Scientist: How does a binder grip helices where greasy side chains lie right beside charged ones? It has to cover the first without stranding the second away from water. Our target is a sigma-70 family RNA polymerase sigma factor from Bacillaceae, and the binder is a nanobody, numbered sequentially rather than by an antibody scheme.

The target sequence is MTNVRETILEWFYLYSNDVYNFLVYYTCTTDVEDLVQEVFIKAGRGLHSYKNQSSPKTWLFTIARNTAIDKARKKETKISKNSTTFDERFWEQQT

The starting nanobody is QVQLQESGGGLVQAGGSLRLSCAASGSTSNIFEEGWYRQAPGKEREFVAAIIMSEYTKYADSVKGRFTISRDNAKNTVYLQMNSLKPEDTAVYYCAVRLSYRTTHMYWGQGTQVTVSS

Structure prediction before any mutation:
């Protein structure tokens, strides 16, 4: 039995800065702290469906990308020119 | 700028219950952590309970199963339901808020006294 709270708080400790940097890059704004938190909330709600087929970091970046896209549709948020090509391997490798 | 007002403290017999409230006002749109700390005389302030990202609750081991933290979003108020109180729970209880995971700044209430008599 997986403890969702413990897992997500651990992932927040490990990866929240990476998710922040990705969202800044993707959305072209530093006003993304609410998006970062939304990503980890969505990850918690979907954790039961996560099958370990990708790394946690890769999975979180997929959620972050989709969260940013959804926000752009609702609020006409500008998306970076770089957002036309998503490469999980690039963001996974960033240190 | 966040202002915090605690209420609900008092004197209670061991085994009894109290509910603390913390009403928040000001710039509260992006709260990362909100919760309760306590400080007994001669001791350091210690963590009691928190809600992280408005979703994930955390408790000190000493209060698990007895205390419950909750939030009323409409009232912008955080509650601490304290059951099965023990004399060891006697302390000043402080409401605390951290607005961003990227800052160390905590906003604190003035505190409310909880006294548990045996």
């Amino acid at each position: 039995m997986t403890n969702v709270r413990e897992t997500i708080l651990e992932w927040f400790y490990l990866y929240s800065n990476d998710v922040y940097n990705f969202l800044v890059y993707y959305t072209c704004t530093t006003d993304v702290e609410d998006l970062v938190q939304e990503v980890f909330i969505k990850a918690g709600r979907g954790l039961h469906s996560y099958k370990n087929q990708s790394s946690p970091k890769t999975w979180l970046f997929t959620i972050a990308r989709n969260t940013a896209i959804d926000k752009a549709r609702k609020k006409e948020t500008k998306i970076s020119k770089n957002s036309t090509t998503f490469d999980e391997r690039f963001w996974e490798q960033q240190t | 700028q966040v202002q915090l007002q605690e209420s609900g403290g008092g004197l209670v017999q061991a085994g009894g219950s109290l509910r603390l409230s913390c009403a928040a006002s000001g710039s509260t749109s992006n709260i990362f952590e909100e919760g309760w700390y306590r400080q007994a005389p001669g001791k350091e302030r210690e963590f009691v309970a928190a809600i992280i990202m408005s979703e994930y609750t955390k408790y000190a081991d000493s209060v698990k199963g007895r205390f419950t933290i909750s939030r009323d979003n409409a009232k912008n108020t955080v509650y601490l339901q304290m059951n099965s109180l023990k004399p060891e729970d006697t302390a000043v209880y402080y409401c605390a808020v951290r607005l961003s995971y990227r800052t160390t700044h905590m906003y604190w209430g003035q505190g409310t006294q909880v006294t548990v008599s045996s």

Colleague: Every structure and outcome here is a model's prediction, untested by experiment. Each swap is made on the working design, meaning the best so far.

Scientist: Binder Tyr56, in CDR2, lies against target Arg5, Ile8 and Leu9 and hydrogen-bonds to the backbone of target Phe40. Would Y56N make a stronger or weaker binder?

Colleague: Much weaker, by prediction. No reliable binding pose emerges. Asparagine is probably too small and polar to replace the ring's packing.

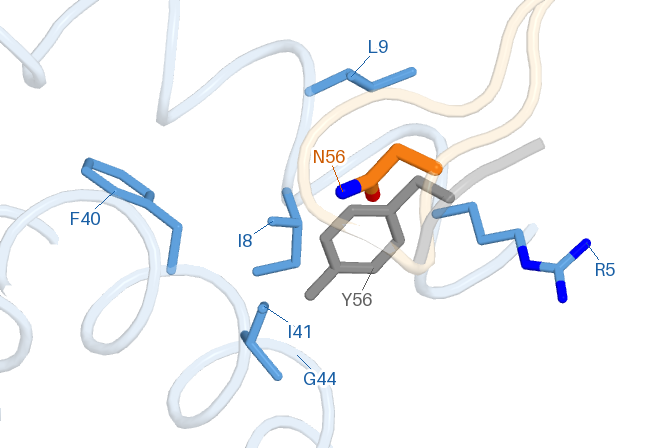
Y56N near target Arg5, Ile8, Leu9 and Phe40, with the old side chain gray, the new one orange and target residues blue. Dashes in these pictures mark polar contacts in a single prediction; the text goes by what most predictions agree on, which may be fewer bonds.

Scientist: In CDR3, Arg102 touches target Tyr20 and Glu33, hydrogen-bonding to the tyrosine. True or false: R102K would cost some binding.

Colleague: False; predicted binding is retained. Lysine keeps only the packing against target Tyr20, so a long, positive side chain may suffice. Without a gain, Arg102 stays.

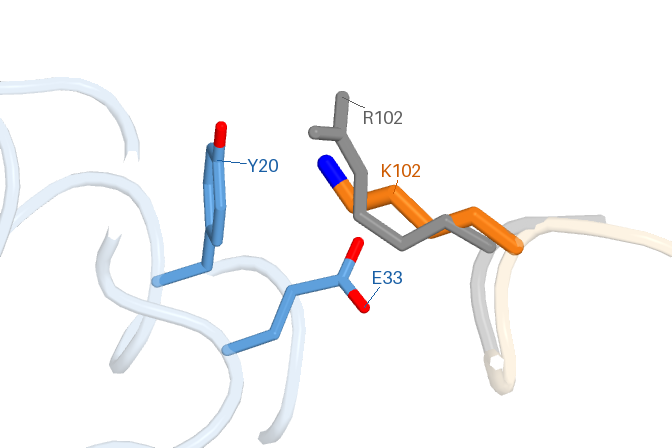
R102K beside target Tyr20 and Glu33.

Scientist: Binder Phe32, in CDR1, meets target Phe12; binder Met53 covers target Phe12, Gln37 and Phe40; and binder Ser100 hydrogen-bonds to target Glu33. Are F32I, M53F and S100L together a gain or a loss?

Colleague: Seemingly a large loss, with the model unable to place the binder confidently. Reshaped packing or a missing hydroxyl could be responsible, but the effects can't be separated.

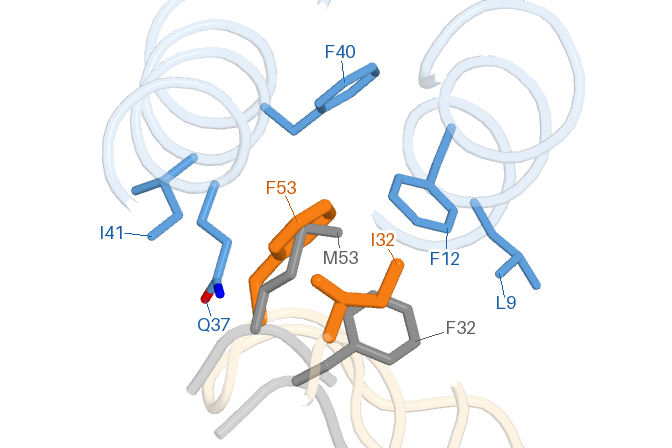
M53F and F32I near target Phe12, Gln37 and Phe40.

Scientist: Tyr101 in CDR3 nestles against target Phe12, Glu33 and Val36. Judge Y101F: does binding drop?

Colleague: No, predicted binding climbs, and Phe101 enters the working design. The ring keeps the same partners, while binder Arg102 gains a hydrogen bond to target Asn17. Perhaps the hydroxyl was costly to bury in this partly greasy spot.

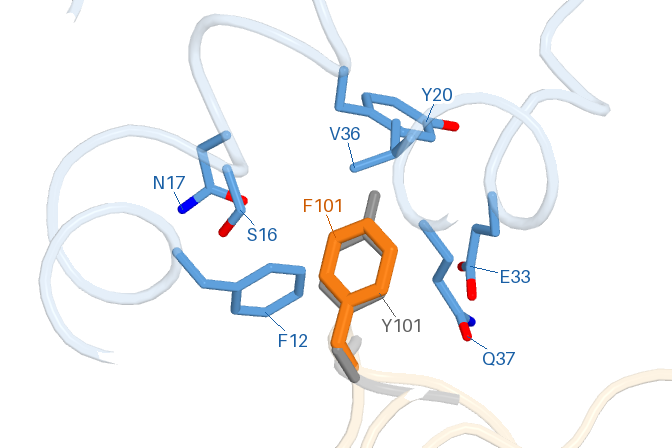
Y101F among target Phe12, Asn17, Glu33 and Val36.

Scientist: Binder Tyr56 still touches target Arg5, Ile8, Leu9 and the Phe40 backbone. On this background, is Y56N stronger or weaker?

Colleague: Far weaker again in the prediction. Asparagine reaches only target Leu9, although binder Thr57 gains a hydrogen bond to target Arg5. That apparently cannot repay the lost contacts.

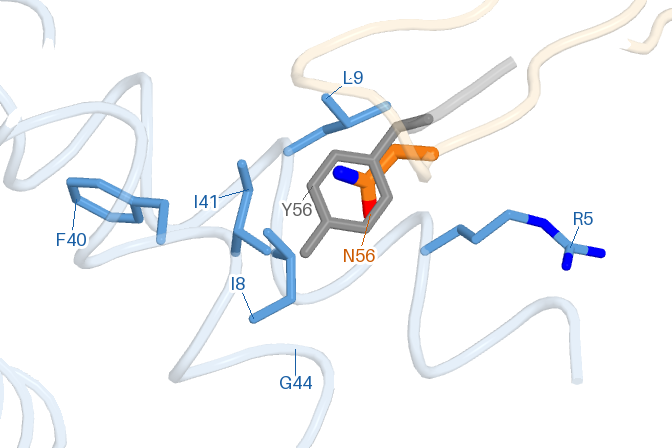
Y56N with target Arg5, Ile8, Leu9 and Phe40.

Scientist: Thr104 in CDR3 has no lasting contact with the target. True or false: T104S loses binding.

Colleague: False; computed binding is about the same. Serine makes no steady contact either, so the methyl group seems unimportant. Thr104 stays.

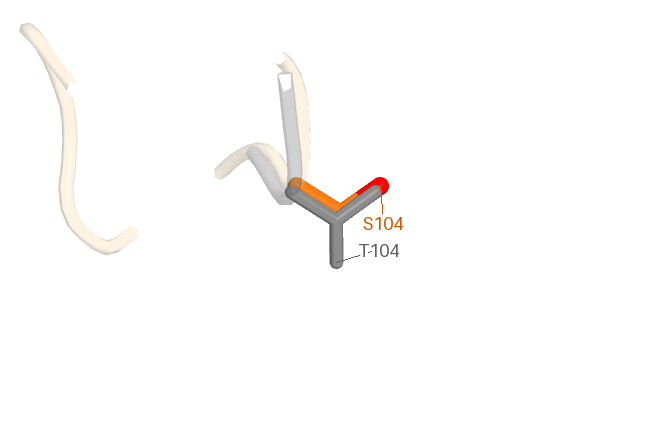
T104S, with no target residue near enough to draw.

Scientist: Ser54 in CDR2 also lacks a regular target partner. Is S54Q a gain or a loss, in your view?

Colleague: Seemingly neither; the prediction is a wash. Even the longer glutamine finds nothing to hold consistently, and Ser54 remains.

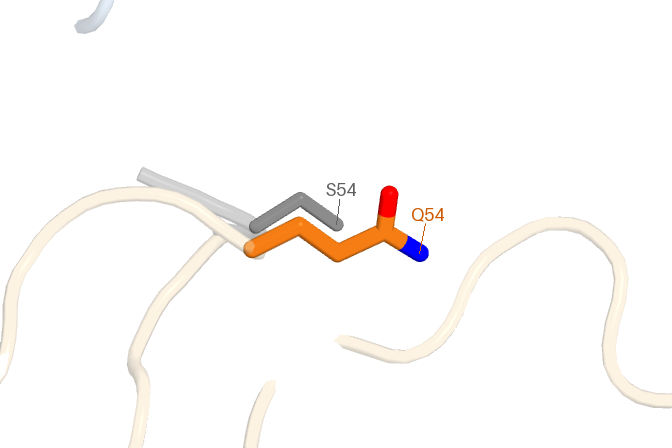
S54Q, with no target residue within drawing range.

Scientist: Binder Thr28 has no steady partner, binder Phe32 meets target Phe12, and binder Tyr56 contacts target Arg5, Ile8, Leu9 and Phe40. Judge T28I, F32Y and Y56I together: does binding drop?

Colleague: No, it is predicted to climb, and all three carry forward. Binder Ile28 remains unengaged, and Tyr32 keeps target Phe12. Binder Ile56 sits against target Arg5, Leu9 and Ile41, so that position apparently can do without a ring or its hydrogen bond. Binder Asn30 and the Ile31 backbone gain hydrogen bonds to target Gln37, and binder Met53 reaches target Ile41. The loops may fit more snugly, but no single swap can take the credit.

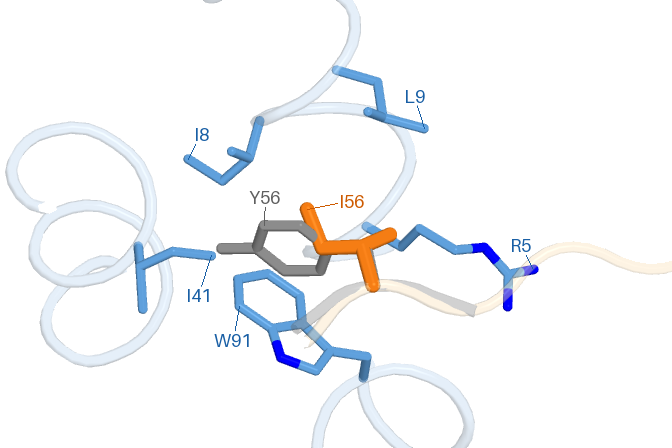
Y56I near target Arg5, Leu9 and Ile41, with the old binder laid onto the new pose.

Scientist: So binder Asn30 bonds to target Gln37, Met53 covers target Phe12, Gln37 and Ile41, and Ile56 meets target Arg5, Leu9 and Ile41. Would N30K, M53T and I56W make it stronger or weaker?

Colleague: Much weaker, the model says, with no dependable pose. A lost hydrogen bond, a gap left by threonine or crowding by tryptophan could each contribute.

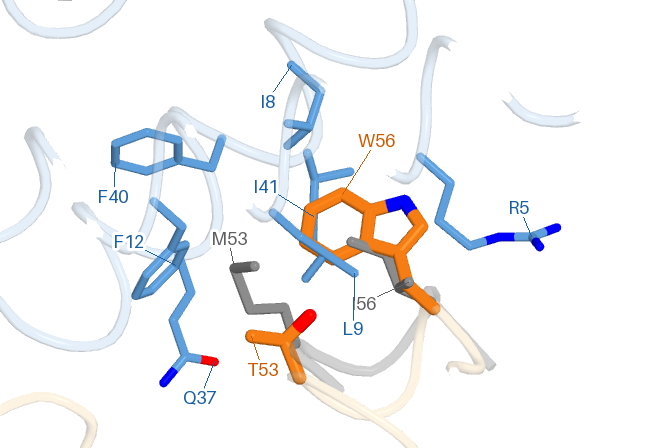
I56W and M53T near target Arg5, Leu9, Phe12 and Ile41.

Scientist: Ile52 in CDR2 rests on target Leu9. True or false: I52K costs binding.

Colleague: True, predicted binding falls sharply, and the binder's placement becomes uncertain. Putting a charge against leucine probably strips away water without offering a polar partner.

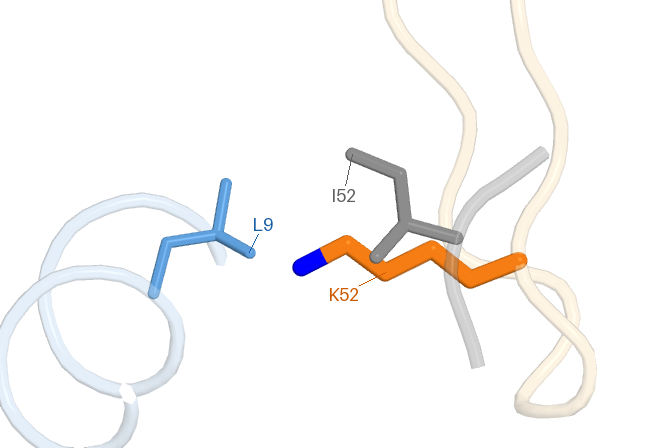
I52K beside target Leu9, with the variant laid onto the earlier pose.

Scientist: Thr57 in CDR2 now only grazes target Arg5. Is T57P a gain or a loss?

Colleague: A predicted gain, and Pro57 joins the working design. It lies against target Phe86 and Glu88. Binder Ile51 and Arg71 also reach that phenylalanine, and binder Tyr59 that glutamate, while binder Ile52 and Ile56 leave target Leu9. Proline restricts the backbone and may shape CDR2 to suit this additional surface.

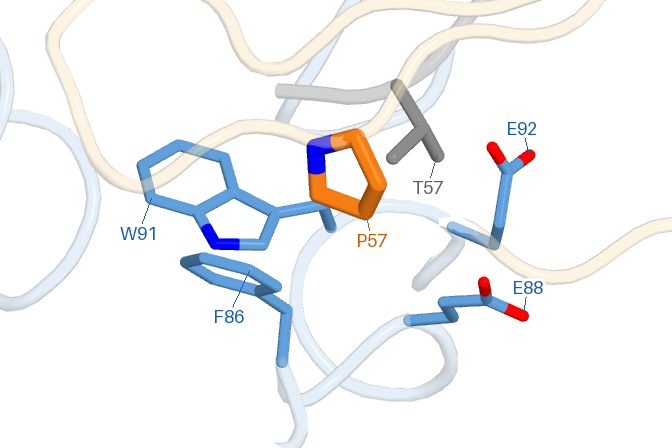
T57P near target Phe86, Glu88 and Trp91.

Scientist: Binder Tyr32 touches target Phe12, Pro57 touches target Phe86 and Glu88, and Leu99 in CDR3 just brushes target Glu33. With Y32L, P57L and L99I, does binding drop?

Colleague: Yes, steeply in the model, which finds no convincing pose. Losing the aromatic ring or proline's rigidity might explain it, though none of the swaps is isolated.

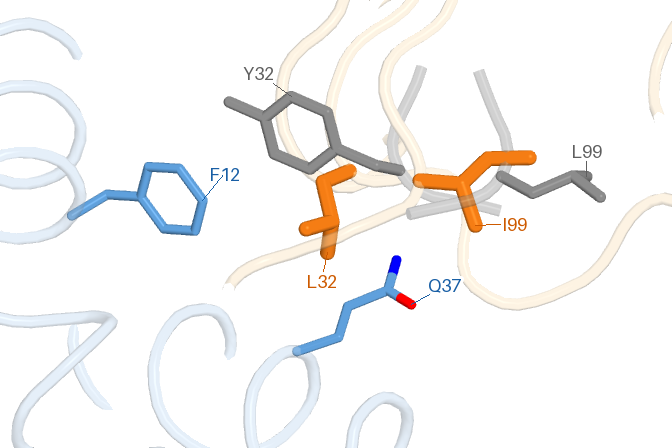
Y32L and L99I with target Phe12 and Gln37.

Scientist: Binder Arg102 hydrogen-bonds to target Asn17 and lies along target Tyr20 and Glu33. Would you call R102T stronger or weaker?

Colleague: Far weaker, as computed, and without a trustworthy pose. Threonine lacks both the reach and the charge that lysine preserved earlier, and either could matter.

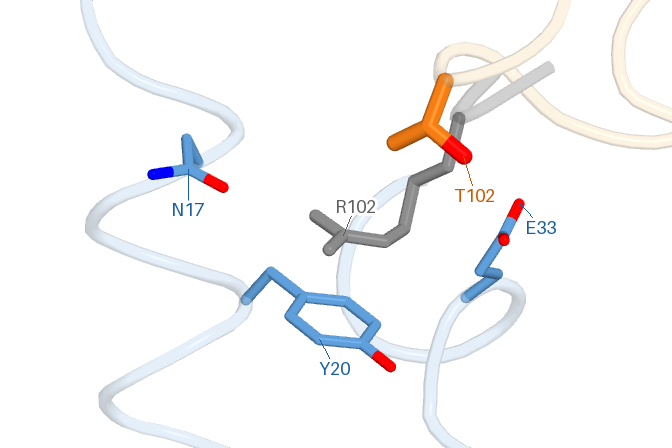
R102T near target Asn17, Tyr20 and Glu33, with the variant laid onto the earlier pose.

Scientist: Ser100 in CDR3 hydrogen-bonds to target Glu33. True or false: S100K sacrifices binding.

Colleague: True, a large loss is predicted, and no clear pose remains. Lysine might seem a natural partner for glutamate, but this spot probably suits a short hydrogen-bond donor better.

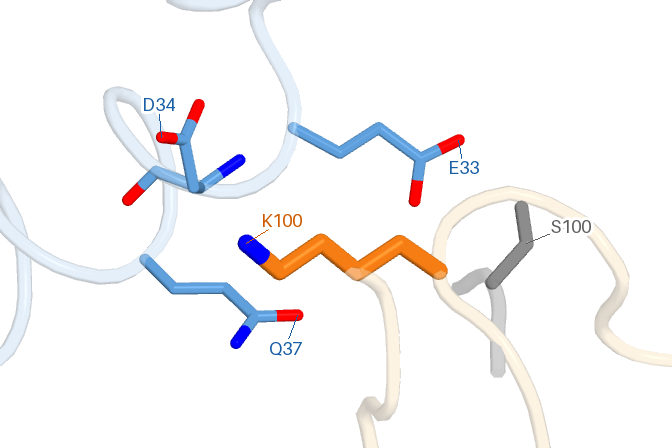
S100K near target Glu33, Asp34 and Gln37, with the variant laid onto the earlier pose.

Scientist: Binder Tyr32 leans on target Phe12. Is Y32I alone a gain or a loss?

Colleague: Seemingly a heavy loss in the model. Isoleucine touches target Phe12 and Gln37, binder Ile52 and Ile56 regain target Leu9, and binder Phe101 reaches target Ser16. However, binder Ile31 loses its backbone bond to target Gln37, Asn30 leaves target Asp34, and Pro57 leaves target Phe86. The ring may help seat the whole interface.

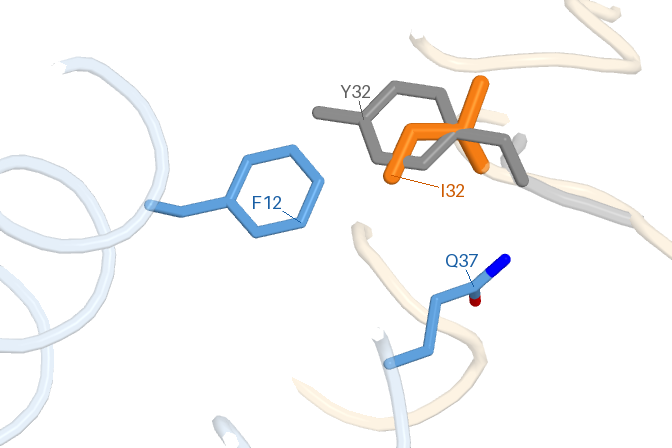
Y32I beside target Phe12 and Gln37.

Scientist: Return to binder Arg102, against target Asn17, Tyr20 and Glu33. Judge R102Y: does binding drop?

Colleague: Yes, predicted binding drops greatly. The binder adopts a different pose, with its Tyr102 bonding to the backbones of target Lys42 and Gly46 and touching target Gly46, Trp59 and Ile63. That relocation suggests a neutral ring suits the original site poorly.

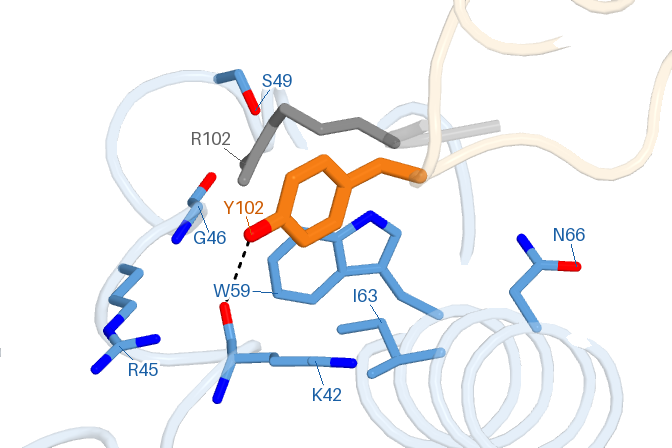
R102Y near target Lys42, Gly46, Trp59 and Ile63, with the old binder laid onto the new pose.

Scientist: Binder Phe101 contacts target Phe12, Glu33, Val36 and Gln37, and its backbone bonds to that glutamate. Is F101M stronger or weaker?

Colleague: It is expected to be much weaker. Methionine keeps most of those contacts, trading target Gln37 for Tyr20. Binder Glu55 gains a backbone hydrogen bond to target Trp91, while binder Asn30 loses its bond to target Gln37 and binder Arg71 leaves target Phe86. These changes hardly explain so large a loss; perhaps a rigid ring fills the space better.

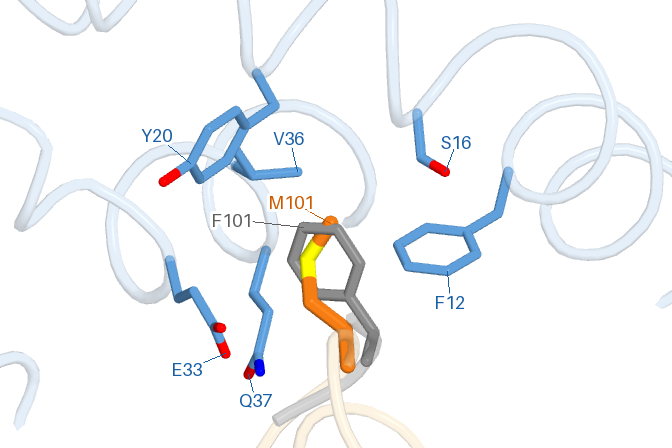
F101M among target Phe12, Tyr20, Glu33, Val36 and Gln37.

Scientist: Binder Phe101 has those same partners, Tyr32 meets target Phe12, and Ile56 meets target Arg5, Ile41 and Trp91. True or false: restoring the starting residues with Y32F, I56Y and F101Y costs binding.

Colleague: True, much predicted binding is lost. The pose shifts and the restored residues resume their starting contacts. Binder Asn30 bonds to target Asp34, Ile52 regains target Leu9, and Arg102 forms a salt bridge with target Glu33. But binder Ile51 and Pro57 leave target Phe86, and the proline also leaves target Glu88. Its benefit may therefore depend on one or more of the replaced residues.

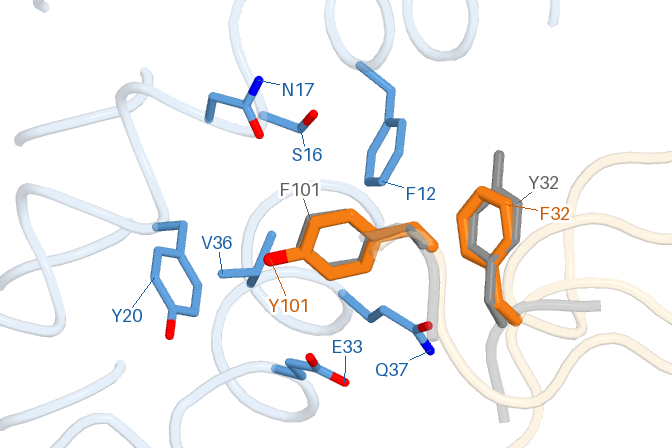
F101Y and Y32F near target Phe12, Glu33 and Val36.

Scientist: Which design comes out best overall?

Colleague: The one carrying T28I, F32Y, Y56I, T57P and Y101F. It is predicted to bind far better than the start, with a confidently modelled interface.

Its sequence is QVQLQESGGGLVQAGGSLRLSCAASGSISNIYEEGWYRQAPGKEREFVAAIIMSEIPKYADSVKGRFTISRDNAKNTVYLQMNSLKPEDTAVYYCAVRLSFRTTHMYWGQGTQVTVSS

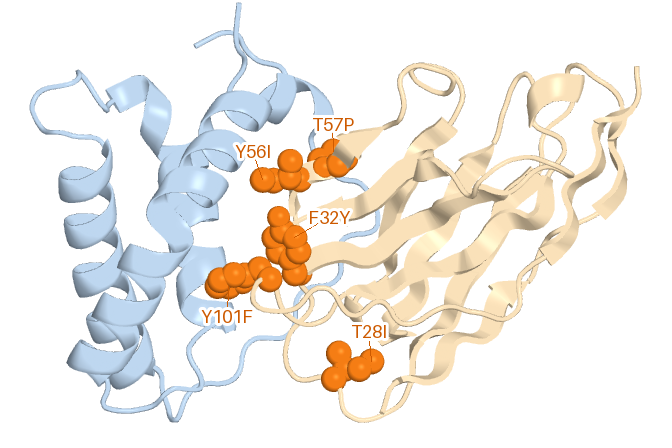
The whole final complex, with the target pale blue, the binder pale orange and side chains that differ from the start as orange spheres.

Scientist: What does this target want from a binder?

Colleague: The predictions favor surrounding target Phe12 with an aromatic ring at binder position 32, phenylalanine at 101 and methionine at 53, though Met53 is never swapped alone. In CDR2, they favor hydrophobic residues at 52 and 56, with isoleucine at both in the best design, and proline at 57 against target Phe86 and Glu88.

Around that core, they favor a small hydrogen-bond donor at binder position 100 for target Glu33, and a long, positive side chain at 102 beside target Tyr20. Hydrogen bonds from CDR1 to target Gln37 and a salt bridge from binder Glu55 to target Arg45 add to the modelled rim. Binder positions 54 and 104 seem indifferent to the swaps tried.

On the binder, the predictions argue against lysine at 52 or 100, asparagine at 56, threonine or tyrosine at 102, and giving up the rings at 32 and 101, even for other greasy side chains.